# A nanobody against the ribosome hibernation promotion factor

The binder covers one side of a target helix and the strand and loop residues beside it, a surface where charged and polar side chains border a patch of leucines. The target is the ribosome hibernation promotion factor from Spirochaetota, possibly a single domain of it.

Target sequence: MTVRGIRYNPSDETREFLDKKLQKLQFAEGYLHDLDIVMTRETEGQGFHLDAKLHFSWGTIKMVSYDCYELYEGIELLTDKIEATARKEKSKIKEH

Starting nanobody: EVQLVESGGGLVQAGGSLRLSCVASGIGIKFAIMAWYRQPPGNERDWVATIGFLTIDYADSVKGRFTVSRDNAKNTLYLQMNSLEPEDTATYYCWDYLNKIWGQGTLVTVSS

Modelled complex:
């Protein structure tokens, strides 16, 4: 599980904010095996591109992403997408 | 239901080392923000260290001597305490930020 920046080094405050938002993933600890997050500062302009790679215990890999100008808003929305994706993938397994 | 159970406390000589454990049940710790606190005899509970998914922070009084870590497979939080001094004598508690749950504590006594 990793969080890294490209053309950006996340501050302690940014990492703490992400930690607080990621707590909502506690429901998925039994099947969300790994989570990798990349925060890329855009080469042009002021925005960020946020990527997350979700590794599920049954082998499925899902990618989610979000483009933003305001990093903390982007982090909140990215973590919402991660949560929704984890719930959806679990639902698919039960339906099988 | 969430429960936290500390263990590993005991009597140790000044300069010695001790590792505390906090076993969580009813919830996983992988994404949790968790902390160690301590309550010296006759005093209030003091913050020792906090660990999140991405961050670790220590009280100034323990930096360089104490290390917090976790083992996700065992659902267990650790506090490795080195270079112990008598002022480290306290009941040590683990804390889960989201659920606002304390463990019952484990007593550490450091003798000179």
């Amino acid at each position: 599980m990793t969080v890294r920046g490209i053309r950006y080094n996340p501050s302690d405050e940014t990492r703490e904010f992400l930690d607080k938002k990621l707590q909502k993933l506690q429901f998925a600890e039994g099947y969300l095996h790994d989570l990798d997050i990349v925060m890329t500062r855009e080469t042009e302009g002021q925005g960020f591109h946020l990527d997350a790679k979700l590794h599920f215990s049954w082998g499925t890999i899902k990618m989610v992403s979000y483009d933003c100008y305001e990093l903390y808003e982007g982090i909140e929305l990215l973590t919402d997408k991660i949560e929704a994706t984890a719930r959806k993938e679990k639902s698919k397994i039960k339906e099988h | 239901e969430v429960q936290l159970v500390e263990s590993g406390g005991g009597l140790v000589q000044a300069g010695g080392s001790l590792r505390l454990s906090c076993v969580a049940s009813g919830i996983g710790i992988k994404f949790a923000i968790m902390a160690w606190y301590r309550q010296p005899p006759g005093n209030e509970r003091d913050w020792v260290a906090t660990i999140g998914f991405l961050t670790i922070d220590y009280a100034d009084s323990v930096k360089g001597r104490f290390t917090v870590s976790r083992d996700n497979a065992k659902n267990t939080l650790y506090l490795q305490m080195n270079s112990l001094e008598p002022e480290d004598t306290a009941t040590y508690y683990c804390w889960d930020y989201l659920n606002k749950i304390w463990g019952q504590g484990t007593l550490v006594t450091v003798s000179s």

Numbering runs sequentially along each chain, with no antibody scheme applied. All structures and changes in binding are computed predictions, and none has been confirmed by measurement. Each step mutates the current lead, initially the starting nanobody, and is compared with it. Mutations are always in the binder.

## The leucine patch and the helix face

The first step is F53E in CDR2. Binder Phe53 rests against target Met1 and Leu22, with a backbone hydrogen bond to Asp19. For binding to the target, F53E is predicted to be very harmful. The variant cannot be placed reliably, plausibly because it puts a carboxylate among nonpolar side chains and near the acidic Asp19.

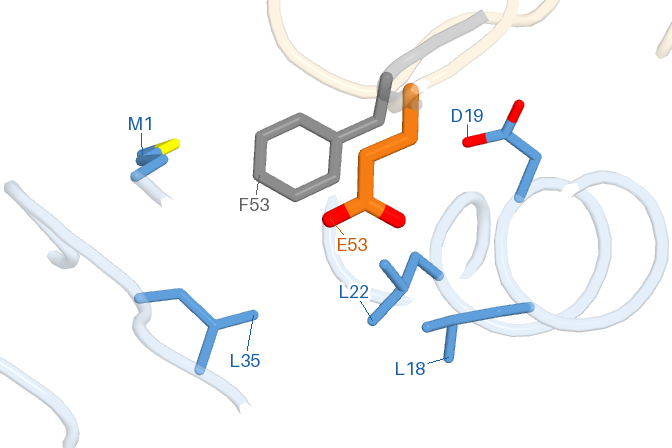
F53E, laid onto the earlier design's pose near target Met1, Asp19 and Leu22, with the old side chain gray, the new one orange and target residues blue. Each close-up shows one of several predicted models, with close polar atoms joined by dashes; the text goes by what most predictions agree on, which may be fewer bonds.

Next comes F31Y in CDR1. Binder Phe31 sits among target Met1, Leu22, Leu25, Glu29 and Leu32, and its backbone bonds to Glu29. The predicted change in binding is a decrease. No dependable pose emerges, but this largely nonpolar pocket may lack room or a partner for the added hydroxyl.

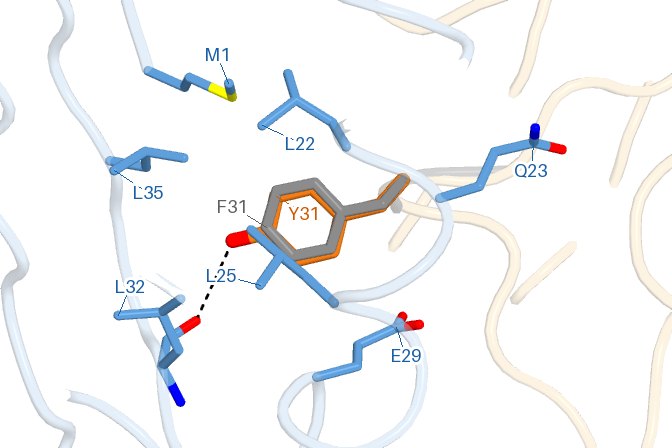
F31Y among target Leu22, Leu25, Glu29 and Leu32.

I33T alters a CDR1 isoleucine that lies across Asp19, Lys20 and Gln23 of the target helix. The variant's modelled engagement with the target fades sharply. Its placement is uncertain. Polar residues have nonpolar stems, and the smaller threonine probably covers them less well.

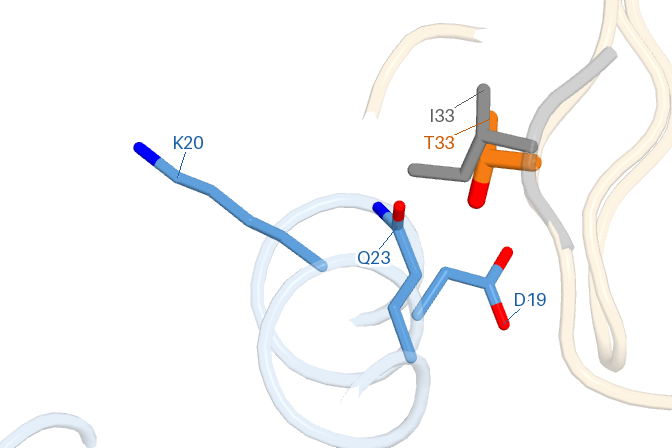
I33T beside target Asp19, Lys20 and Gln23.

Y97E replaces a CDR3 tyrosine that only grazes target Gln23. In its presence, predicted binding appears enhanced. Binder Glu97 forms a salt bridge with target Lys20, and binder Ile33 gains a backbone hydrogen bond to Gln23. Trading a loosely engaged ring for a complementary charge is the likely benefit. This variant becomes the current lead.

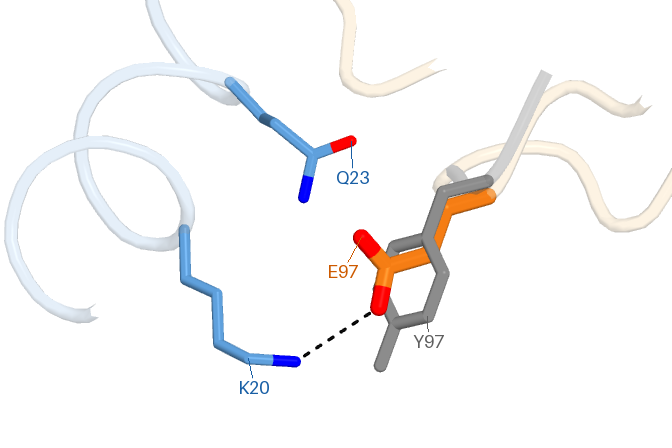
Y97E with target Lys20 and Gln23.

## The end of the helix and the neighbouring strand

I27Y/K30E changes two CDR1 residues. Binder Ile27 leans on target Gln26, while Lys30 lies against Glu29, bonds to it through the backbone, and hydrogen-bonds to the main chain of target Leu32 and His33. The pair is predicted to underperform the current lead. Tyr27 hardly reaches Gln26, and Glu30 loses those hydrogen bonds while bringing a negative charge close to Glu29. Repulsion is a reasonable suspect, though the two mutations are not tested separately.

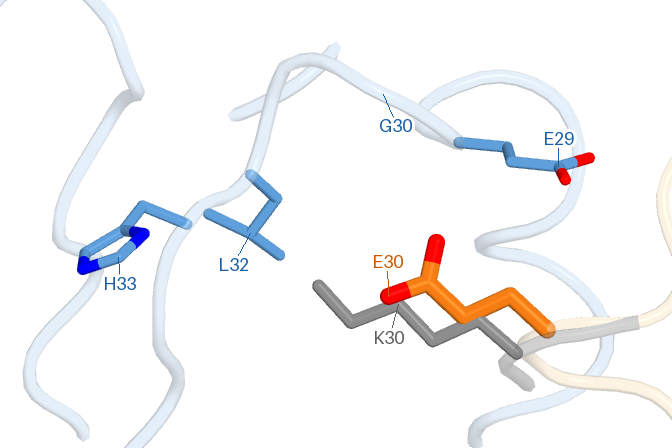
K30E near target Glu29, Leu32 and His33.

F53W enlarges the binder ring that contacts target Met1 and Leu22. For predicted binding, the mutation is inconsequential. Trp53 extends to target Leu35 and binder Leu98 picks up Gln26, but binder Phe31 loses its backbone bond to Glu29. These changes may offset one another, and the lead stays as it is.

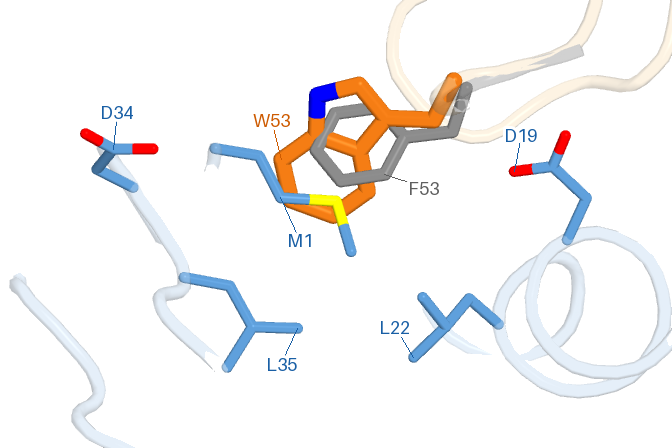
F53W with target Met1, Leu22 and Leu35.

F53Y/T55H varies the same ring along with binder Thr55, which touches target Arg15 and Glu16 and bonds to Asp19 through both side chain and backbone. The computed change in binding is an increase. Tyr53 keeps the earlier contacts, reaches target Leu35 and hydrogen-bonds to its backbone. His55 meets Asp12 and bonds to Glu16, retaining only the backbone bond to Asp19. Either new hydrogen bond could help, and both mutations are carried forward.

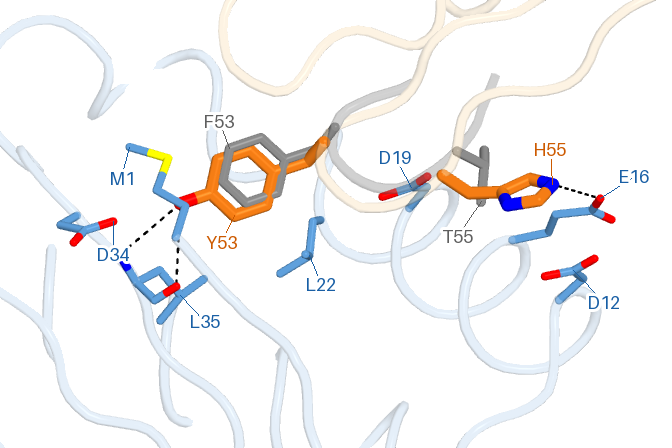
F53Y/T55H with target Asp12, Glu16, Asp19, Leu22 and Leu35.

## Around target Leu25 and Glu29

F31A removes the binder ring lying among target Leu22, Leu25, Glu29 and Leu32. This variant's engagement is expected to weaken greatly. The model finds no trustworthy pose, consistent with a methyl group leaving the pocket mostly empty.

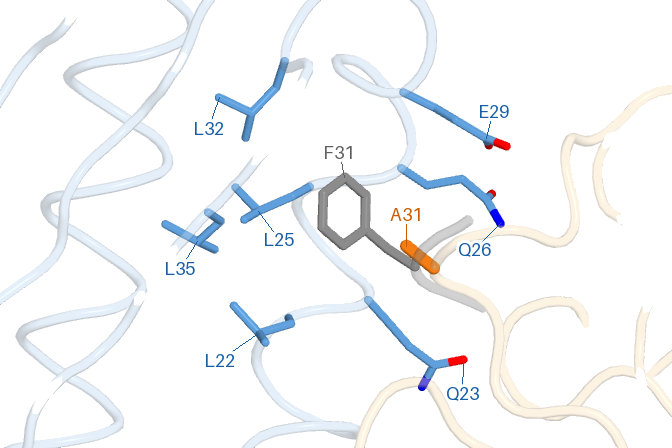
F31A among target Leu22, Leu25, Glu29 and Leu32.

G28N adds a side chain to a CDR1 glycine that just brushes target Gln26 and Glu29. With it, modelled binding appears greatly diminished. Asn28 makes a backbone bond to Gln26 and contacts Glu29, but binder Ile29 and Lys30 lose their backbone bonds to Glu29, and Phe31 leaves Leu22. Glycine probably permits a loop shape on which these neighbours depend.

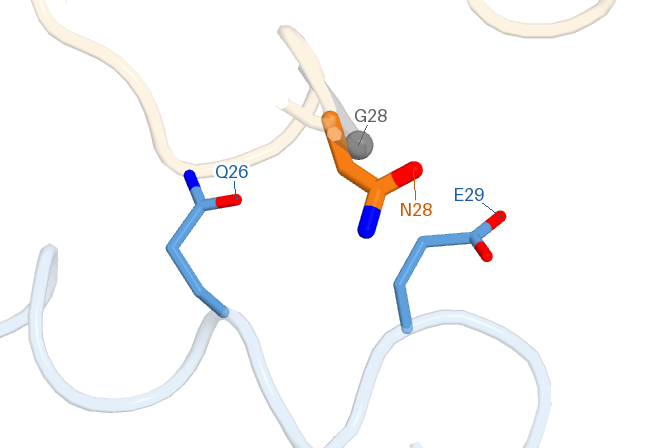
G28N beside target Gln26 and Glu29.

F31L/D96N combines a change to the binder ring among the target's leucines with one at CDR3 Asp96, which skims target Gln26. The set is predicted to fall short of the current lead. Leu31 retains Leu25 and Glu29 but loses Leu22 and Leu32, binder Tyr53 also loses Leu22, and Asn96 has no stable contact. Leucine may underfill the pocket, although D96N could contribute.

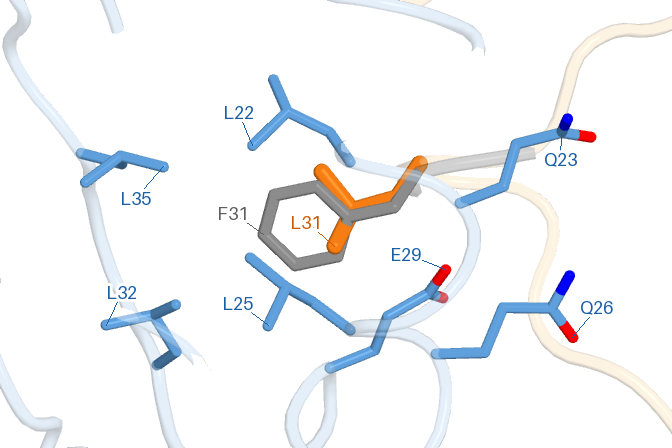
F31L among target Leu22, Leu25, Glu29 and Leu32.

## Around target Asp19

I33T/G52R alters binder Ile33, which spans target Asp19, Lys20 and Gln23, and Gly52, which lightly touches Asp19. The combination is predicted to be very damaging to binding. No reliable pose is found. I33T alone fared similarly in an earlier lead, so this says little about arginine at position 52.

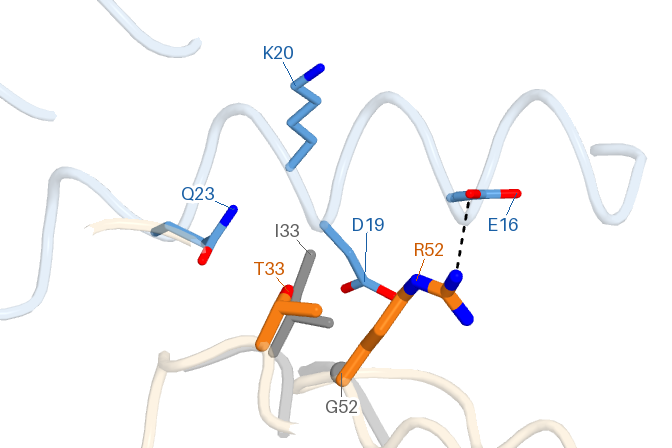
I33T/G52R near target Glu16, Asp19, Lys20 and Gln23.

Y53R replaces the binder tyrosine that contacts target Met1, Leu22 and Leu35 and bonds to the Leu35 backbone. Predicted binding decreases. Arg53 keeps only Met1 and the backbone bond to Asp19, and binder His55 loses its bond to Glu16. Together with F53E, this suggests that the site prefers a ring to a charge of either sign.

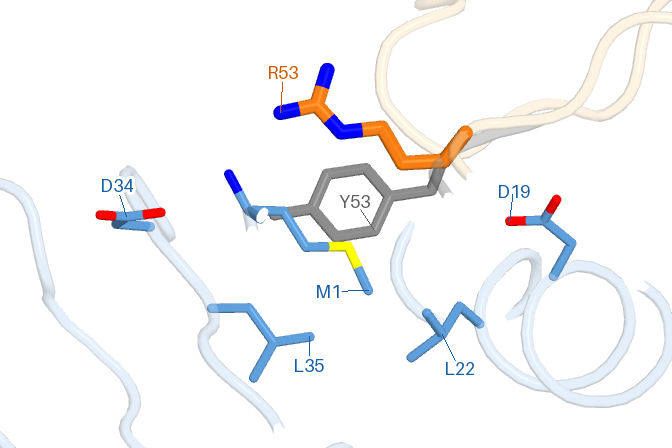
Y53R with target Met1, Asp19, Leu22 and Leu35.

L54V shortens a CDR2 leucine that touches target Val3, Leu18 and Asp19. The variant's modelled engagement intensifies substantially. Val54 keeps Val3, Leu18 and the backbone bond to Asp19, with its packing shifting from Asp19 to Arg15. So modest a shift does not explain the size of the gain, though a compact, branched side chain may seat the loop better. L54V joins the lead.

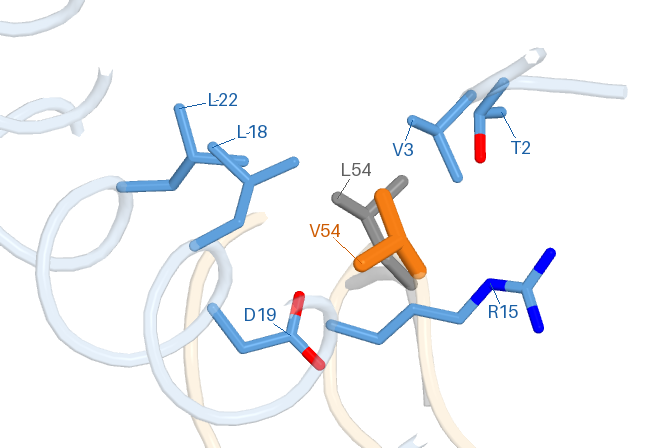
L54V among target Val3, Arg15, Leu18 and Asp19.

I33K/Y53F changes binder Ile33, on target Asp19, Lys20 and Gln23, and Tyr53, which now touches Thr2, Leu22 and Leu35. With both present, computed binding appears much reduced. Lys33 forms a salt bridge with target Glu16 but leaves Asp19 and Lys20. The bridge from binder Glu97 to Lys20 disappears, as does His55's packing against Glu16, and Phe53 cannot bond to the Leu35 backbone. The new charge pair seems to be outweighed by these losses, but neither mutation can be singled out.

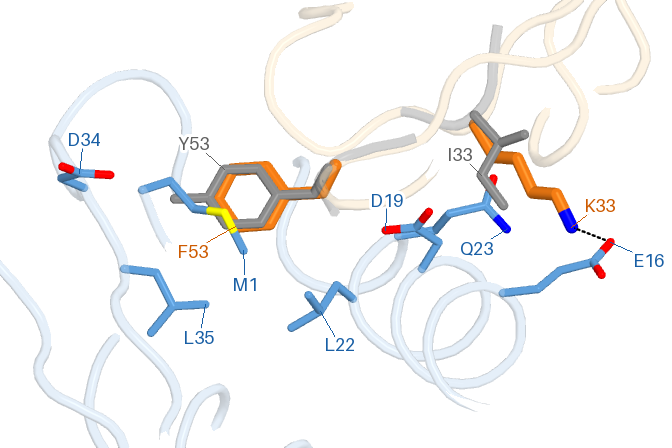
I33K/Y53F with target Glu16, Asp19, Leu22, Gln23 and Leu35.

## Target Glu16 and the central pocket

D57S/N99Y alters binder Asp57, which sits near the like-charged target Glu16, and Asn99, which grazes Gln26. The pair is predicted to match the current lead. Ser57 has no lasting contact and Tyr99 remains marginal, while binder Glu97 gains a hydrogen bond to Gln23. Both positions appear peripheral, and neither mutation is kept.

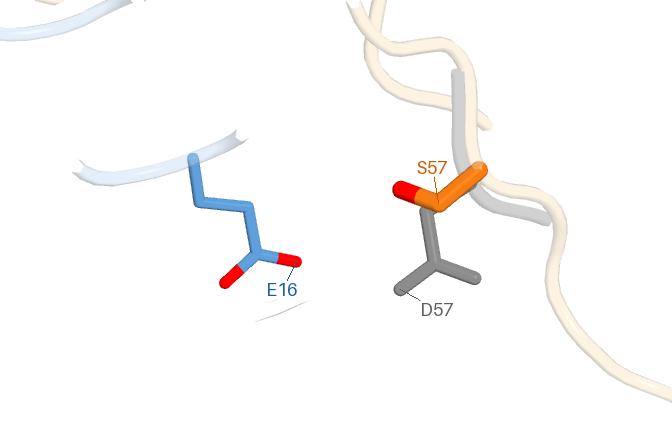
D57S near target Glu16.

F31S replaces the binder ring that now reaches target Leu22, Leu25, Glu29, Leu32 and Leu35. For predicted binding, it is severely detrimental. Ser31 adds a hydrogen bond to Glu29 but touches none of the leucines. Binder Ile29 loses its backbone bond to Glu29, and Tyr53 loses Leu35 entirely. The phenyl ring thus seems both to fill the pocket and to support its neighbours.

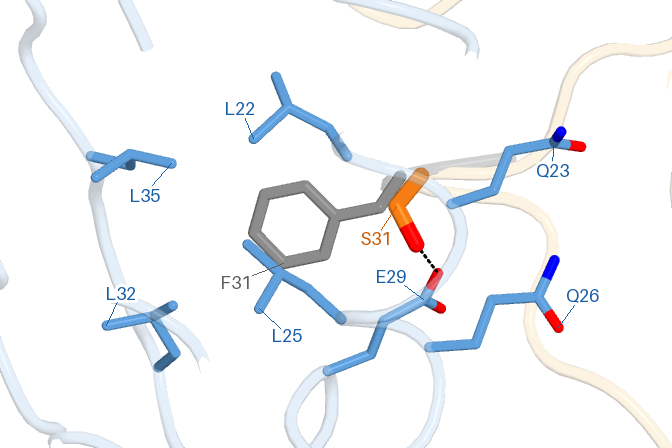
F31S among target Leu22, Leu25, Glu29, Leu32 and Leu35.

D57S on its own removes the binder's negative charge near target Glu16. The computed binding is essentially unchanged. Ser57 makes only glancing contact with Glu16, and binder Val54 picks up Thr2. Any repulsion from Asp57 is probably weak at this edge of the interface, and the lead retains it.

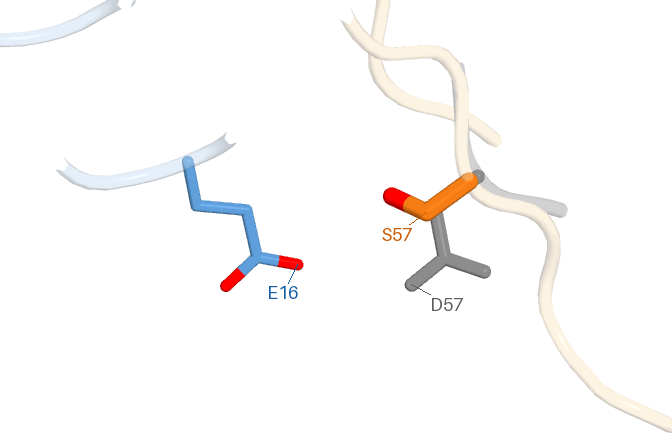
D57S beside target Glu16.

## What the target asks of a binder

The best design carries F53Y/L54V/T55H/Y97E. It is predicted to bind far better than the starting nanobody, and its interface is modelled with confidence.

Final sequence: EVQLVESGGGLVQAGGSLRLSCVASGIGIKFAIMAWYRQPPGNERDWVATIGYVHIDYADSVKGRFTVSRDNAKNTLYLQMNSLEPEDTATYYCWDELNKIWGQGTLVTVSS

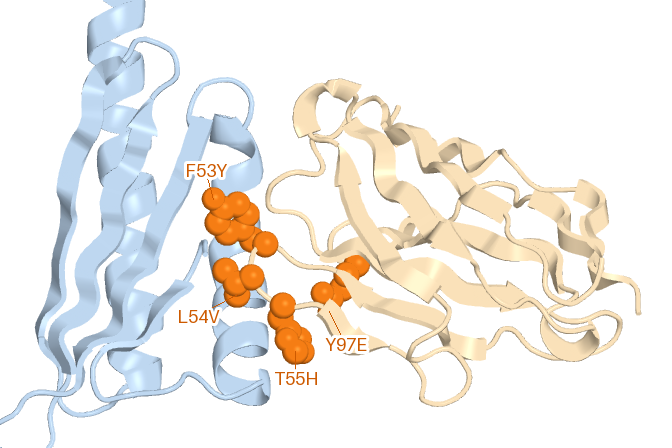
The final complex, with the target pale blue, the binder pale orange and the side chains that differ from the start as orange spheres.

The predictions favor two aromatic anchors on the target's leucine patch. Binder position 31 wants phenylalanine, ahead of smaller residues and of tyrosine. Position 53 accepts several rings and fares poorly with a charge. Tyrosine there can bond to the target Leu35 backbone, although its benefit is seen only together with His55, which bonds to target Glu16.

Along the helix, the predictions favor compact valine at binder position 54, isoleucine at 33 and glutamate at 97, opposite target Lys20. Backbone hydrogen bonds from CDR1 to target Glu29 and from CDR2 to target Asp19 run through the interface, which argues for keeping binder Gly28 and, less certainly, Lys30. Changes tried at positions 57 and 99 make little predicted difference. Above all, the models caution against adding a polar contact at the cost of nonpolar packing or those backbone bonds.